# Side-chain requirements of a minibinder against a gamma carbonic anhydrase family protein

The site on this gamma carbonic anhydrase family protein posed a problem of mixed chemistry. Isoleucine and proline side chains lay among histidines, glutamates and exposed loop backbone, so a binder had to cover nonpolar surface while accommodating the polar groups beside it. All structures and effects described here were predicted, and none was measured.

Target sequence: MIKKYKETYPTIHDSCFVAENAVVIGKTTIQEGSSVWYHSVIRGDSEEIYIGKDTNIQDNCTLHTDLHHKLYIGNRVTIGHQAIVHGAHIEDEVLIGMGAIILNGAHIGKHSIIAAGALVPEHMIIPENSVVMGCPAKIKKEITQEQIESILHNAKHYKELGQEYKEMEDTQC

Starting binder sequence: QFRLSPRVLDRLRNQQEMSADEYRALLEEMLALAEEQGIEEAADKLRQALEAAAQGDRSEANYWVFRVLNSFPDLRRAYRQ

Predicted starting complex, target first:
């Protein structure tokens, strides 16, 4: 379900898969090759939401903003199931683990992993190549090359899966 | 090659708990260190951070600090410790 907020409609590239029961509203941009999965809510009714290329927003996610806290999500990012991402800046090729909570003003650098269930506090600065876990989150170690490759593989997998689901839904209609 | 003392790094790791005045003071100290060390790339970014902080935009200021951390691998490693 894609809805305007006031006079602003979401801008979603034609290649994207958006599940029929996902809700995408207002000041939201979703670039080429990305996917939004079942029961996710992306609500751009305050500051804008930007989602880059080949990024997957898995099931039951909540993406929202507050005044002065735009949400920027880069390319080939994975937002795991039931994650809450609120007014943060997420660079390319990051993995947000399932059930993680990312709060306003957090900055997450490229090639970082936020572990499942982690809570990243407001304004936390996480530089590139970081492995982060806990509630409240702490930076635990530097990412490995194997972990970087896993991030890229997952993004590619979801890009392909999104195309498959998009084609399947077209034939069911 | 931009270096910060353990005390400054610890304050930076916990900057989210600082008042606006404390945060600006931290940024000013970091800028002075960048200038003293002759690291113009870091100094330029920290001037942008200070300008944003003066306008009350903590998120923009932190974006420039984030860019400093990402530009200097040894600083980034020290920050993570």
């Amino acid at each position: 379900m894609i809805k305007k907020y006031k006079e602003t409609y979401p801008t979603i590239h034609d290649s994207c898969f958006v599940a029929e029961n996902a809700v995408v509203i207002g000041k939201t941009t979703i670039q080429e090759g990305s996917s939004v999965w079942y029961h996710s809510v992306i609500r751009g009714d305050s500051e804008e939401i930007y989602i880059g290329k080949d990024t997957n927003i898995q099931d039951n996610c909540t993406l929202h903003t507050d005044l002065h806290h735009k949400l920027y999500i880069g390319n080939r990012v994975t937002i795991g199931h039931q994650a809450i991402v609120h007014g943060a800046h997420i660079e390319d090729e990051v993995l947000i683990g399932m059930g993680a909570i990312i709060l306003n003003g957090a900055h997450i650098g490229k090639h970082s992993i936020i572990a499942a269930g982690a809570l990243v506090p407001e304004h936390m600065i996480i530089p590139e190549n970081s492995v982060v876990m806990g509630c409240p989150a702490k930076i635990k170690k530097e990412i490995t090359q194997e972990q970087i490759e896993s991030i890229l593989h997952n993004a590619k997998h979801y890009k392909e899966l999104g195309q498959e689901y998009k084609e399947m839904e077209d034939t069911q209609c | 090659q931009f270096r910060l003392s353990p005390r400054v790094l610890d304050r930076l790791r916990n900057q989210q708990e600082m008042s606006a005045d404390e945060y600006r003071a931290l940024l000013e100290e970091m800028l002075a260190l960048a200038e003293e060390q002759g690291i113009e790339e870091a100094a330029d970014k920290l001037r942008q951070a200070l300008e944003a902080a003066a306008q009350g935009d903590r998120s923009e200021a932190n974006y420039w600090v984030f860019r400093v951390l990402n530009s200097f691998p040894d600083l980034r490693r020290a920050y993570r410790q």

The 81-residue binder approached the site mainly through helices 4 and 5, with further contacts from helix 1. Each trial introduced mutations into the reference, the best design up to that point, and was compared with it.

## The ends of the interface and helix 2

In trial 1, the variant carrying R58→T in helix 4 and R80→L in helix 5 was predicted to have much lower affinity. T58 still lay against target H123, as the arginine had. L80 packed against target P127, S130, I139 and E142, but gave up the arginine's salt bridge to E142 and its hydrogen bond to the E128 backbone. The penalty could not be assigned to either mutation alone.

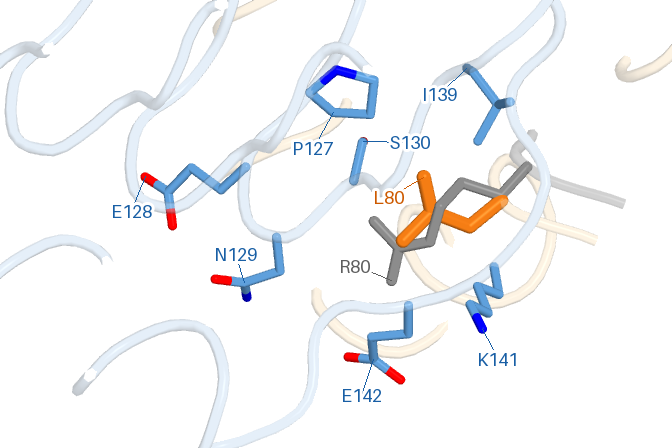
R80→L near target P127, E128, I139 and E142, with the old side chain in gray, the new one in orange and target residues in blue. Each close-up shows one of several predicted models, with close polar atoms joined by dashes; some don't hold up in repeat predictions, and the text doesn't count them.

In trial 2, A20→P in helix 2 left predicted binding essentially unchanged. Neither residue made a persistent contact with the target. Proline often disrupts helices, but this position apparently tolerated it. The mutation was not retained.

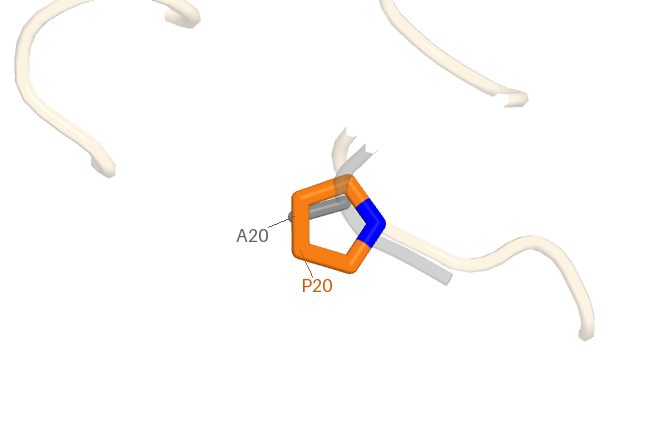
A20→P, with no target residue close enough to be drawn.

## The central loop and its acidic edge

In trial 3, with N62→T and F66→Y both present in helix 4, modelled binding appeared diminished. T62 preserved the packing against target I125. F66 had covered a broad patch formed by target E91, H107, I108, G109, I125 and I126, whereas Y66 lost I108 and I126 and reached P127. The added hydroxyl may have displaced the ring, although the change at position 62 could also have been responsible.

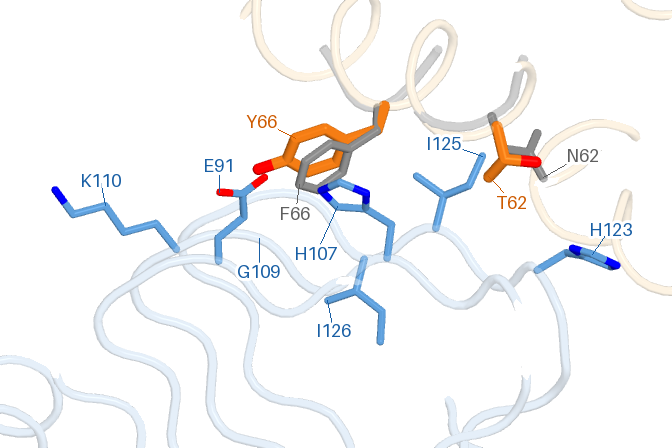
F66→Y and N62→T near target E91, H107, H123, I125 and I126.

In trial 4, R76→E and Y79→M in helix 5 were predicted to make the binder bind about as well as the reference. E76 exchanged a salt bridge with target E128 for a hydrogen bond to its backbone, bringing like charges together. M79 stayed against target P127 but lost the tyrosine's contact with I139 and its hydrogen bond to the I125 backbone. The contacts did not explain why these losses were tolerated, and neither mutation was kept.

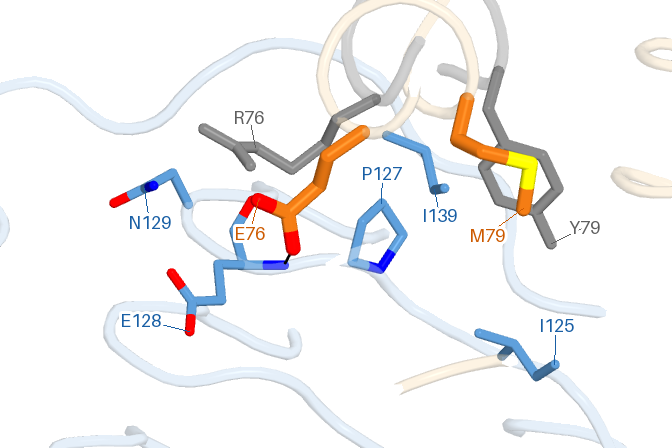
R76→E and Y79→M near target I125, P127, E128 and I139.

In trial 5, R80→E gave weaker predicted binding than the reference. The glutamate hydrogen-bonded to target S130 and remained against I139, but the arginine's bonds to target E128 and E142 disappeared, as did the salt bridge from binder R76 to target E128. A carboxylate was probably a poor match for an edge that was already acidic.

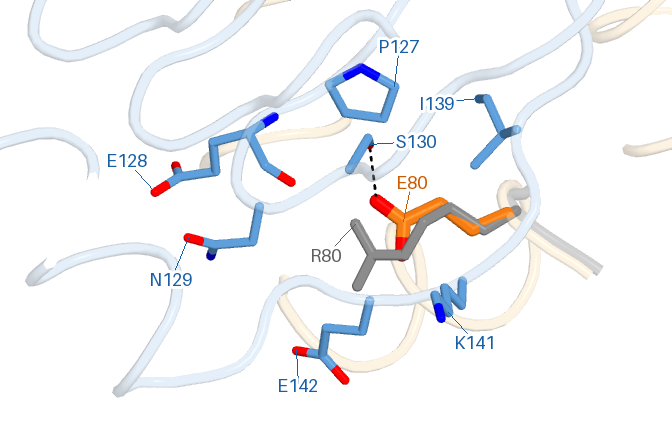
R80→E near target E128, S130, I139 and E142.

In trial 6, after F66→K and R80→K, the computed affinity was lower. K80 kept the arginine's bonds to target E128 and E142 and added hydrogen bonds to N129 and S130. K66 formed a salt bridge with target E91 but no longer covered I108, G109 or I126. The new polar contacts may not have compensated for losing the flat aromatic ring, though the two mutations were not separated.

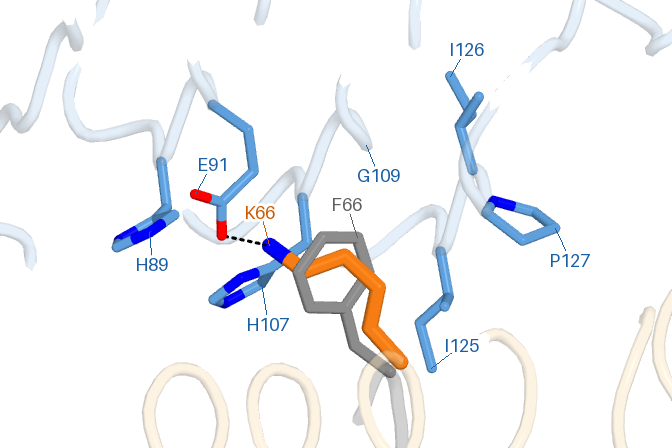
F66→K near target E91, H107, G109, I125 and I126.

## The histidine patch

In trial 7, the variant with S59→Q in helix 4 and R80→A was predicted to preserve affinity. Q59 maintained the serine's hydrogen bond to target H69 and packed against G105, while the backbone bond to H107 was lost. A80 only grazed target I139, and binder R76 took over the salt bridge to target E142. This suggested that a positive charge at position 80 was dispensable. The reference stayed as it was.

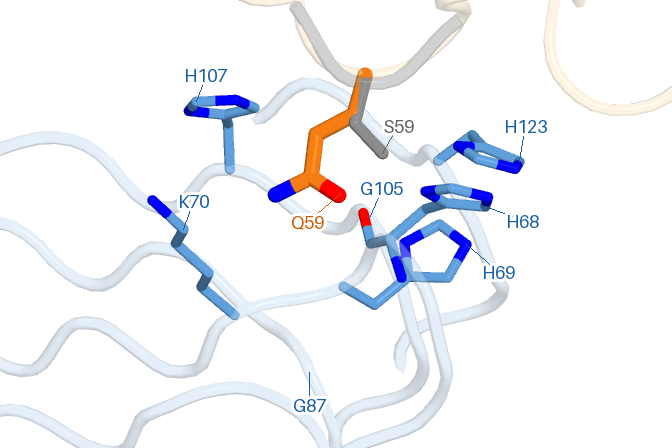
S59→Q near target H69, G105 and H107.

In trial 8, Y63→F in helix 4 left modelled binding about the same. The ring still rested on target H107 and also reached H89, implying that the tyrosine hydroxyl contributed little. Tyrosine remained in the reference.

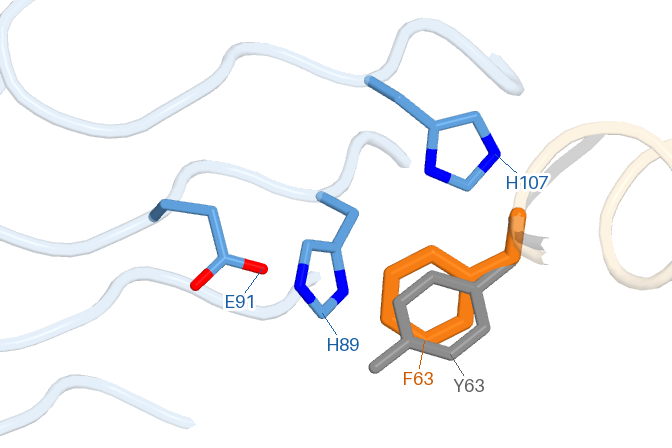
Y63→F near target H89, E91 and H107.

In trial 9, in the presence of S59→G, predicted binding appeared diminished. The backbone hydrogen bond to target H107 survived, but the bond to target H69 was lost along with the side chain. Since both serine and glutamine had made that bond, its loss was a plausible cause. Glycine's flexibility may also have loosened the helix.

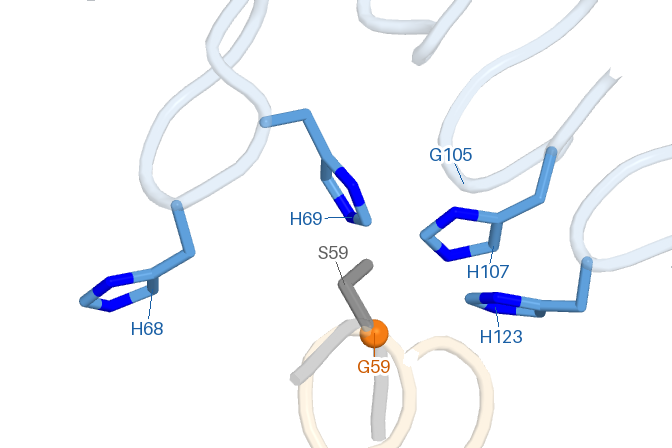
S59→G near target H69, G105 and H107.

## Helix 4 and its surroundings

In trial 10, L69→F in helix 4 and R76→T were predicted to make the binder bind worse. Binder L69 had only skimmed target I125 and P127, and the phenylalanine packed against I125. T76 kept P127 but no longer reached target E128. Binder N70 also lost its hydrogen bond to the E128 backbone, and binder F66 its contact with target I108. A looser hold on this loop may have explained the result, with either mutation contributing.

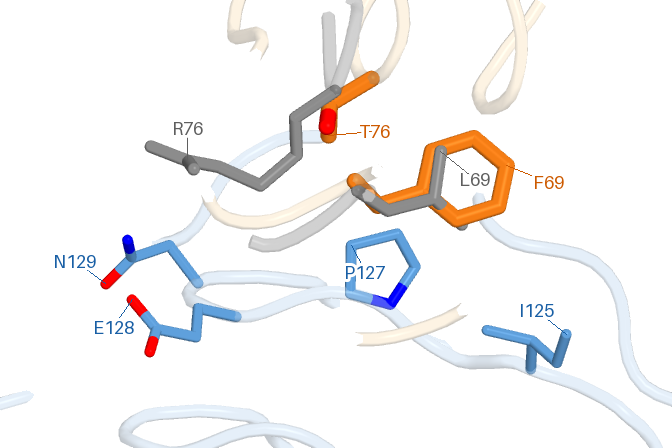
R76→T and L69→F near target I125, P127 and E128.

In trial 11, N62→A gave far weaker predicted binding than the reference. The asparagine had packed against target I125, but the variant could not be placed reliably on the target, so its contacts were unknown. Alanine may have been too small, or may have lacked a necessary polar group.

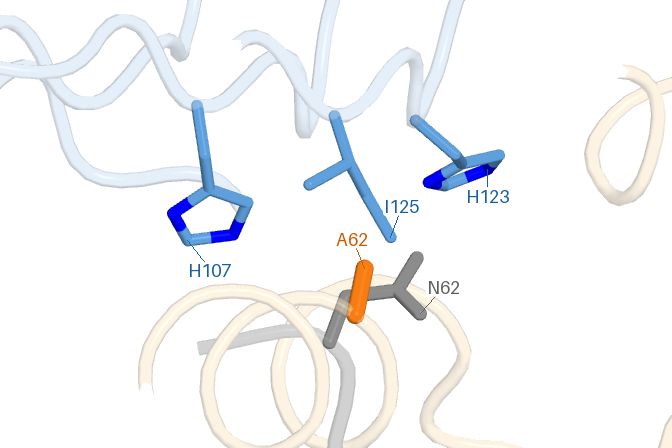
N62→A near target H107, H123 and I125.

In trial 12, after L33→Q in helix 2 and S59→T, the computed affinity was higher. Position 33 had no lasting target contact with either side chain. T59 kept the hydrogen bond to target H69, although the backbone bond to H107 was not seen in this model. Threonine's branching may have steadied the hydroxyl, but the contacts showed no clear gain, and an indirect effect of Q33 was possible. Both mutations entered the reference.

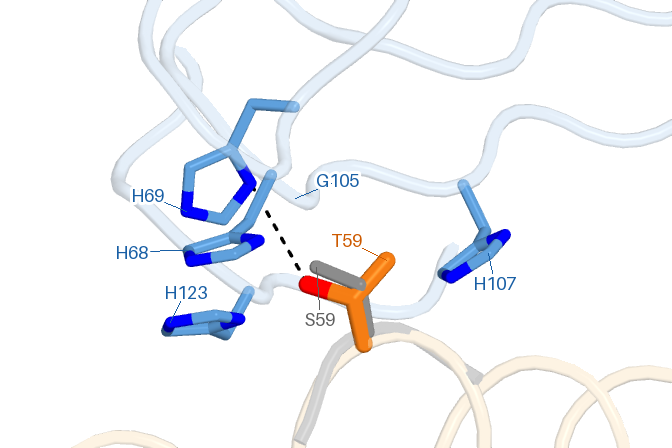
S59→T near target H69, G105 and H107.

## From target H123 to the strand edge

In trial 13, the variant with L69→V and R80→Y was predicted to have much lower affinity. Binder V69 packed against target P127, which leucine had only brushed. Y80 lay against target S130, I139 and E142, and hydrogen-bonded to the N129 backbone in place of the arginine's bonds to E128 and E142. Farther away, binder N62 lost target I125 and binder Q16 lost target H123, suggesting that one or both mutations had shifted the binder.

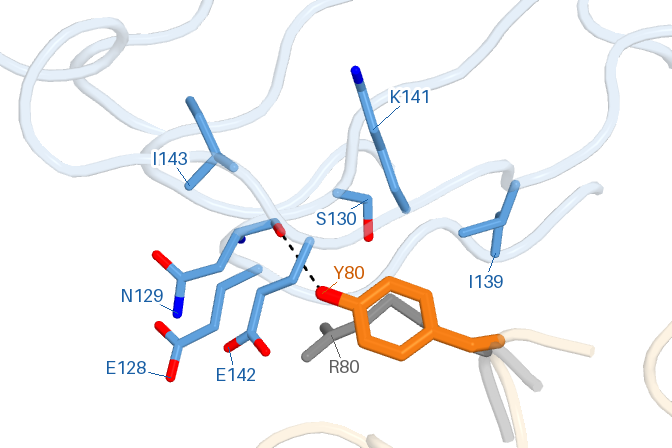
R80→Y near target N129, S130, I139 and E142.

In trial 14, Q15→E in helix 1 greatly weakened predicted binding. Glutamine had hydrogen-bonded to the backbone of target H123, whereas glutamate made only marginal contact with H123 and M124. Neighboring binder Q16 also lost its packing against H123. An amide can donate a hydrogen bond to a backbone carbonyl and a carboxylate cannot, which probably explained so large an effect from side chains of similar shape.

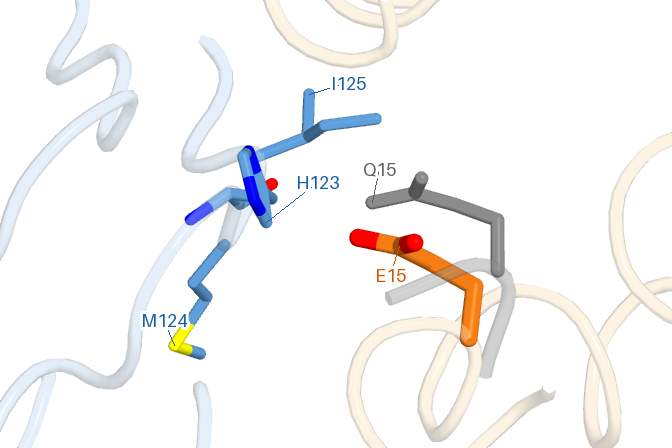
Q15→E near target H123, M124 and I125.

In trial 15, in the presence of R80→I, modelled binding appeared enhanced. Isoleucine gave up the arginine's bonds to target E128 and E142 and packed against P127, I139 and K141, while binder R76 formed a salt bridge with target E142. The likely benefit was a compact nonpolar fit, with the charge pairing supplied from nearby. The similar leucine had fared poorly, but only alongside R58→T, so either its shape or that second mutation could have made the difference. I80 was carried into the reference.

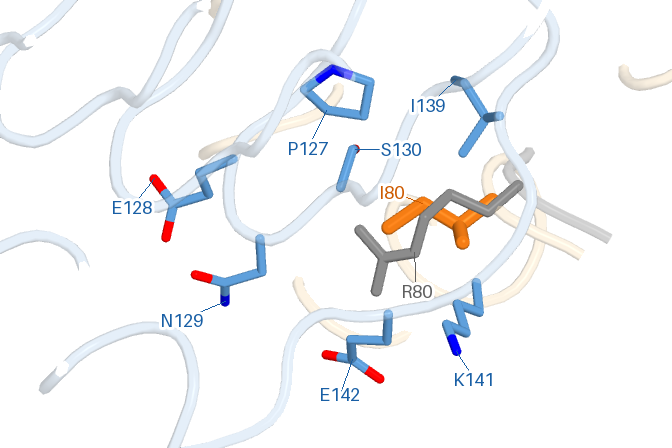
R80→I near target P127, I139, K141 and E142.

In trial 16, R58→Q and Y63→V were predicted to make the binder bind far worse. Q58 still touched target H123, but V63 scarcely reached target H107, where tyrosine had covered both H89 and H107. Binder Q15 also lost its hydrogen bond to the target H123 backbone. Removing the ring was a plausible cause, since phenylalanine had been tolerated. However, both variants that replaced R58 had suffered large predicted losses, so the arginine may also have mattered.

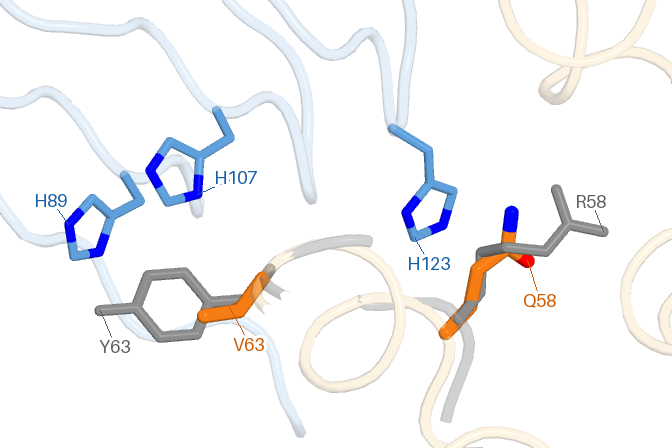
Y63→V and R58→Q near target H89, H107 and H123.

In trial 17, N62→I gave far weaker predicted binding than the reference, and no dependable binding arrangement emerged. In this reference, N62 both packed against target I125 and hydrogen-bonded to the H123 backbone. Together with the alanine and threonine variants, the result suggested that this position needed asparagine's particular shape and amide group, which nonpolar bulk could not replace.

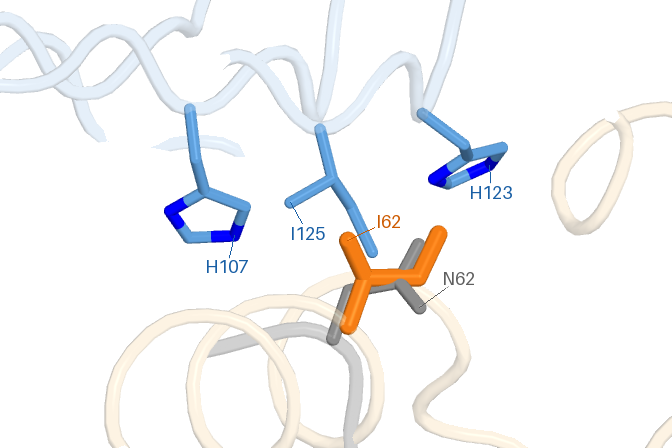
N62→I near target H107, H123 and I125, with the variant laid onto the earlier design's pose.

## The complete interface

The best design came from trial 15 and carried L33→Q, S59→T and R80→I. It was predicted to bind far better than the starting design, and its interface was modelled with confidence.

Final binder sequence: QFRLSPRVLDRLRNQQEMSADEYRALLEEMLAQAEEQGIEEAADKLRQALEAAAQGDRTEANYWVFRVLNSFPDLRRAYIQ

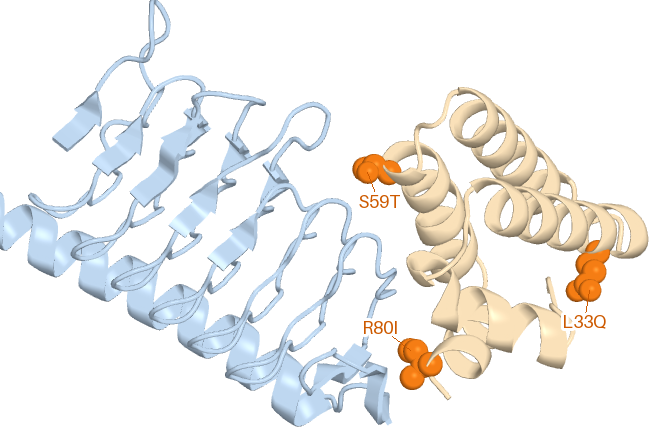
The whole final complex, with the target in pale blue, the binder in pale orange and the side chains that differ from the start as orange spheres.

The predictions favored neutral amides at binder positions 15 and 62, both able to bond to the target H123 backbone and pack against I125. At the target's histidine patch, they favored a hydrogen-bonding side chain at binder position 59 for H69 and an aromatic ring at 63 for H89 and H107. Binder F66 covered the central patch, and R58 lay against target H123. Both were best left in place, although the evidence for positions 58 and 66, and for needing a ring at 63, came from paired mutations.

At the strand edge, the predictions favored isoleucine at binder position 80 against target P127, I139 and K141, with binder R76 pairing with target E142. Binder R76 and Y79 had nevertheless tolerated joint replacement in the starting design. The clearest changes to avoid in the binder were a carboxylate at 15 or 80, glycine at 59, and alanine or isoleucine at 62.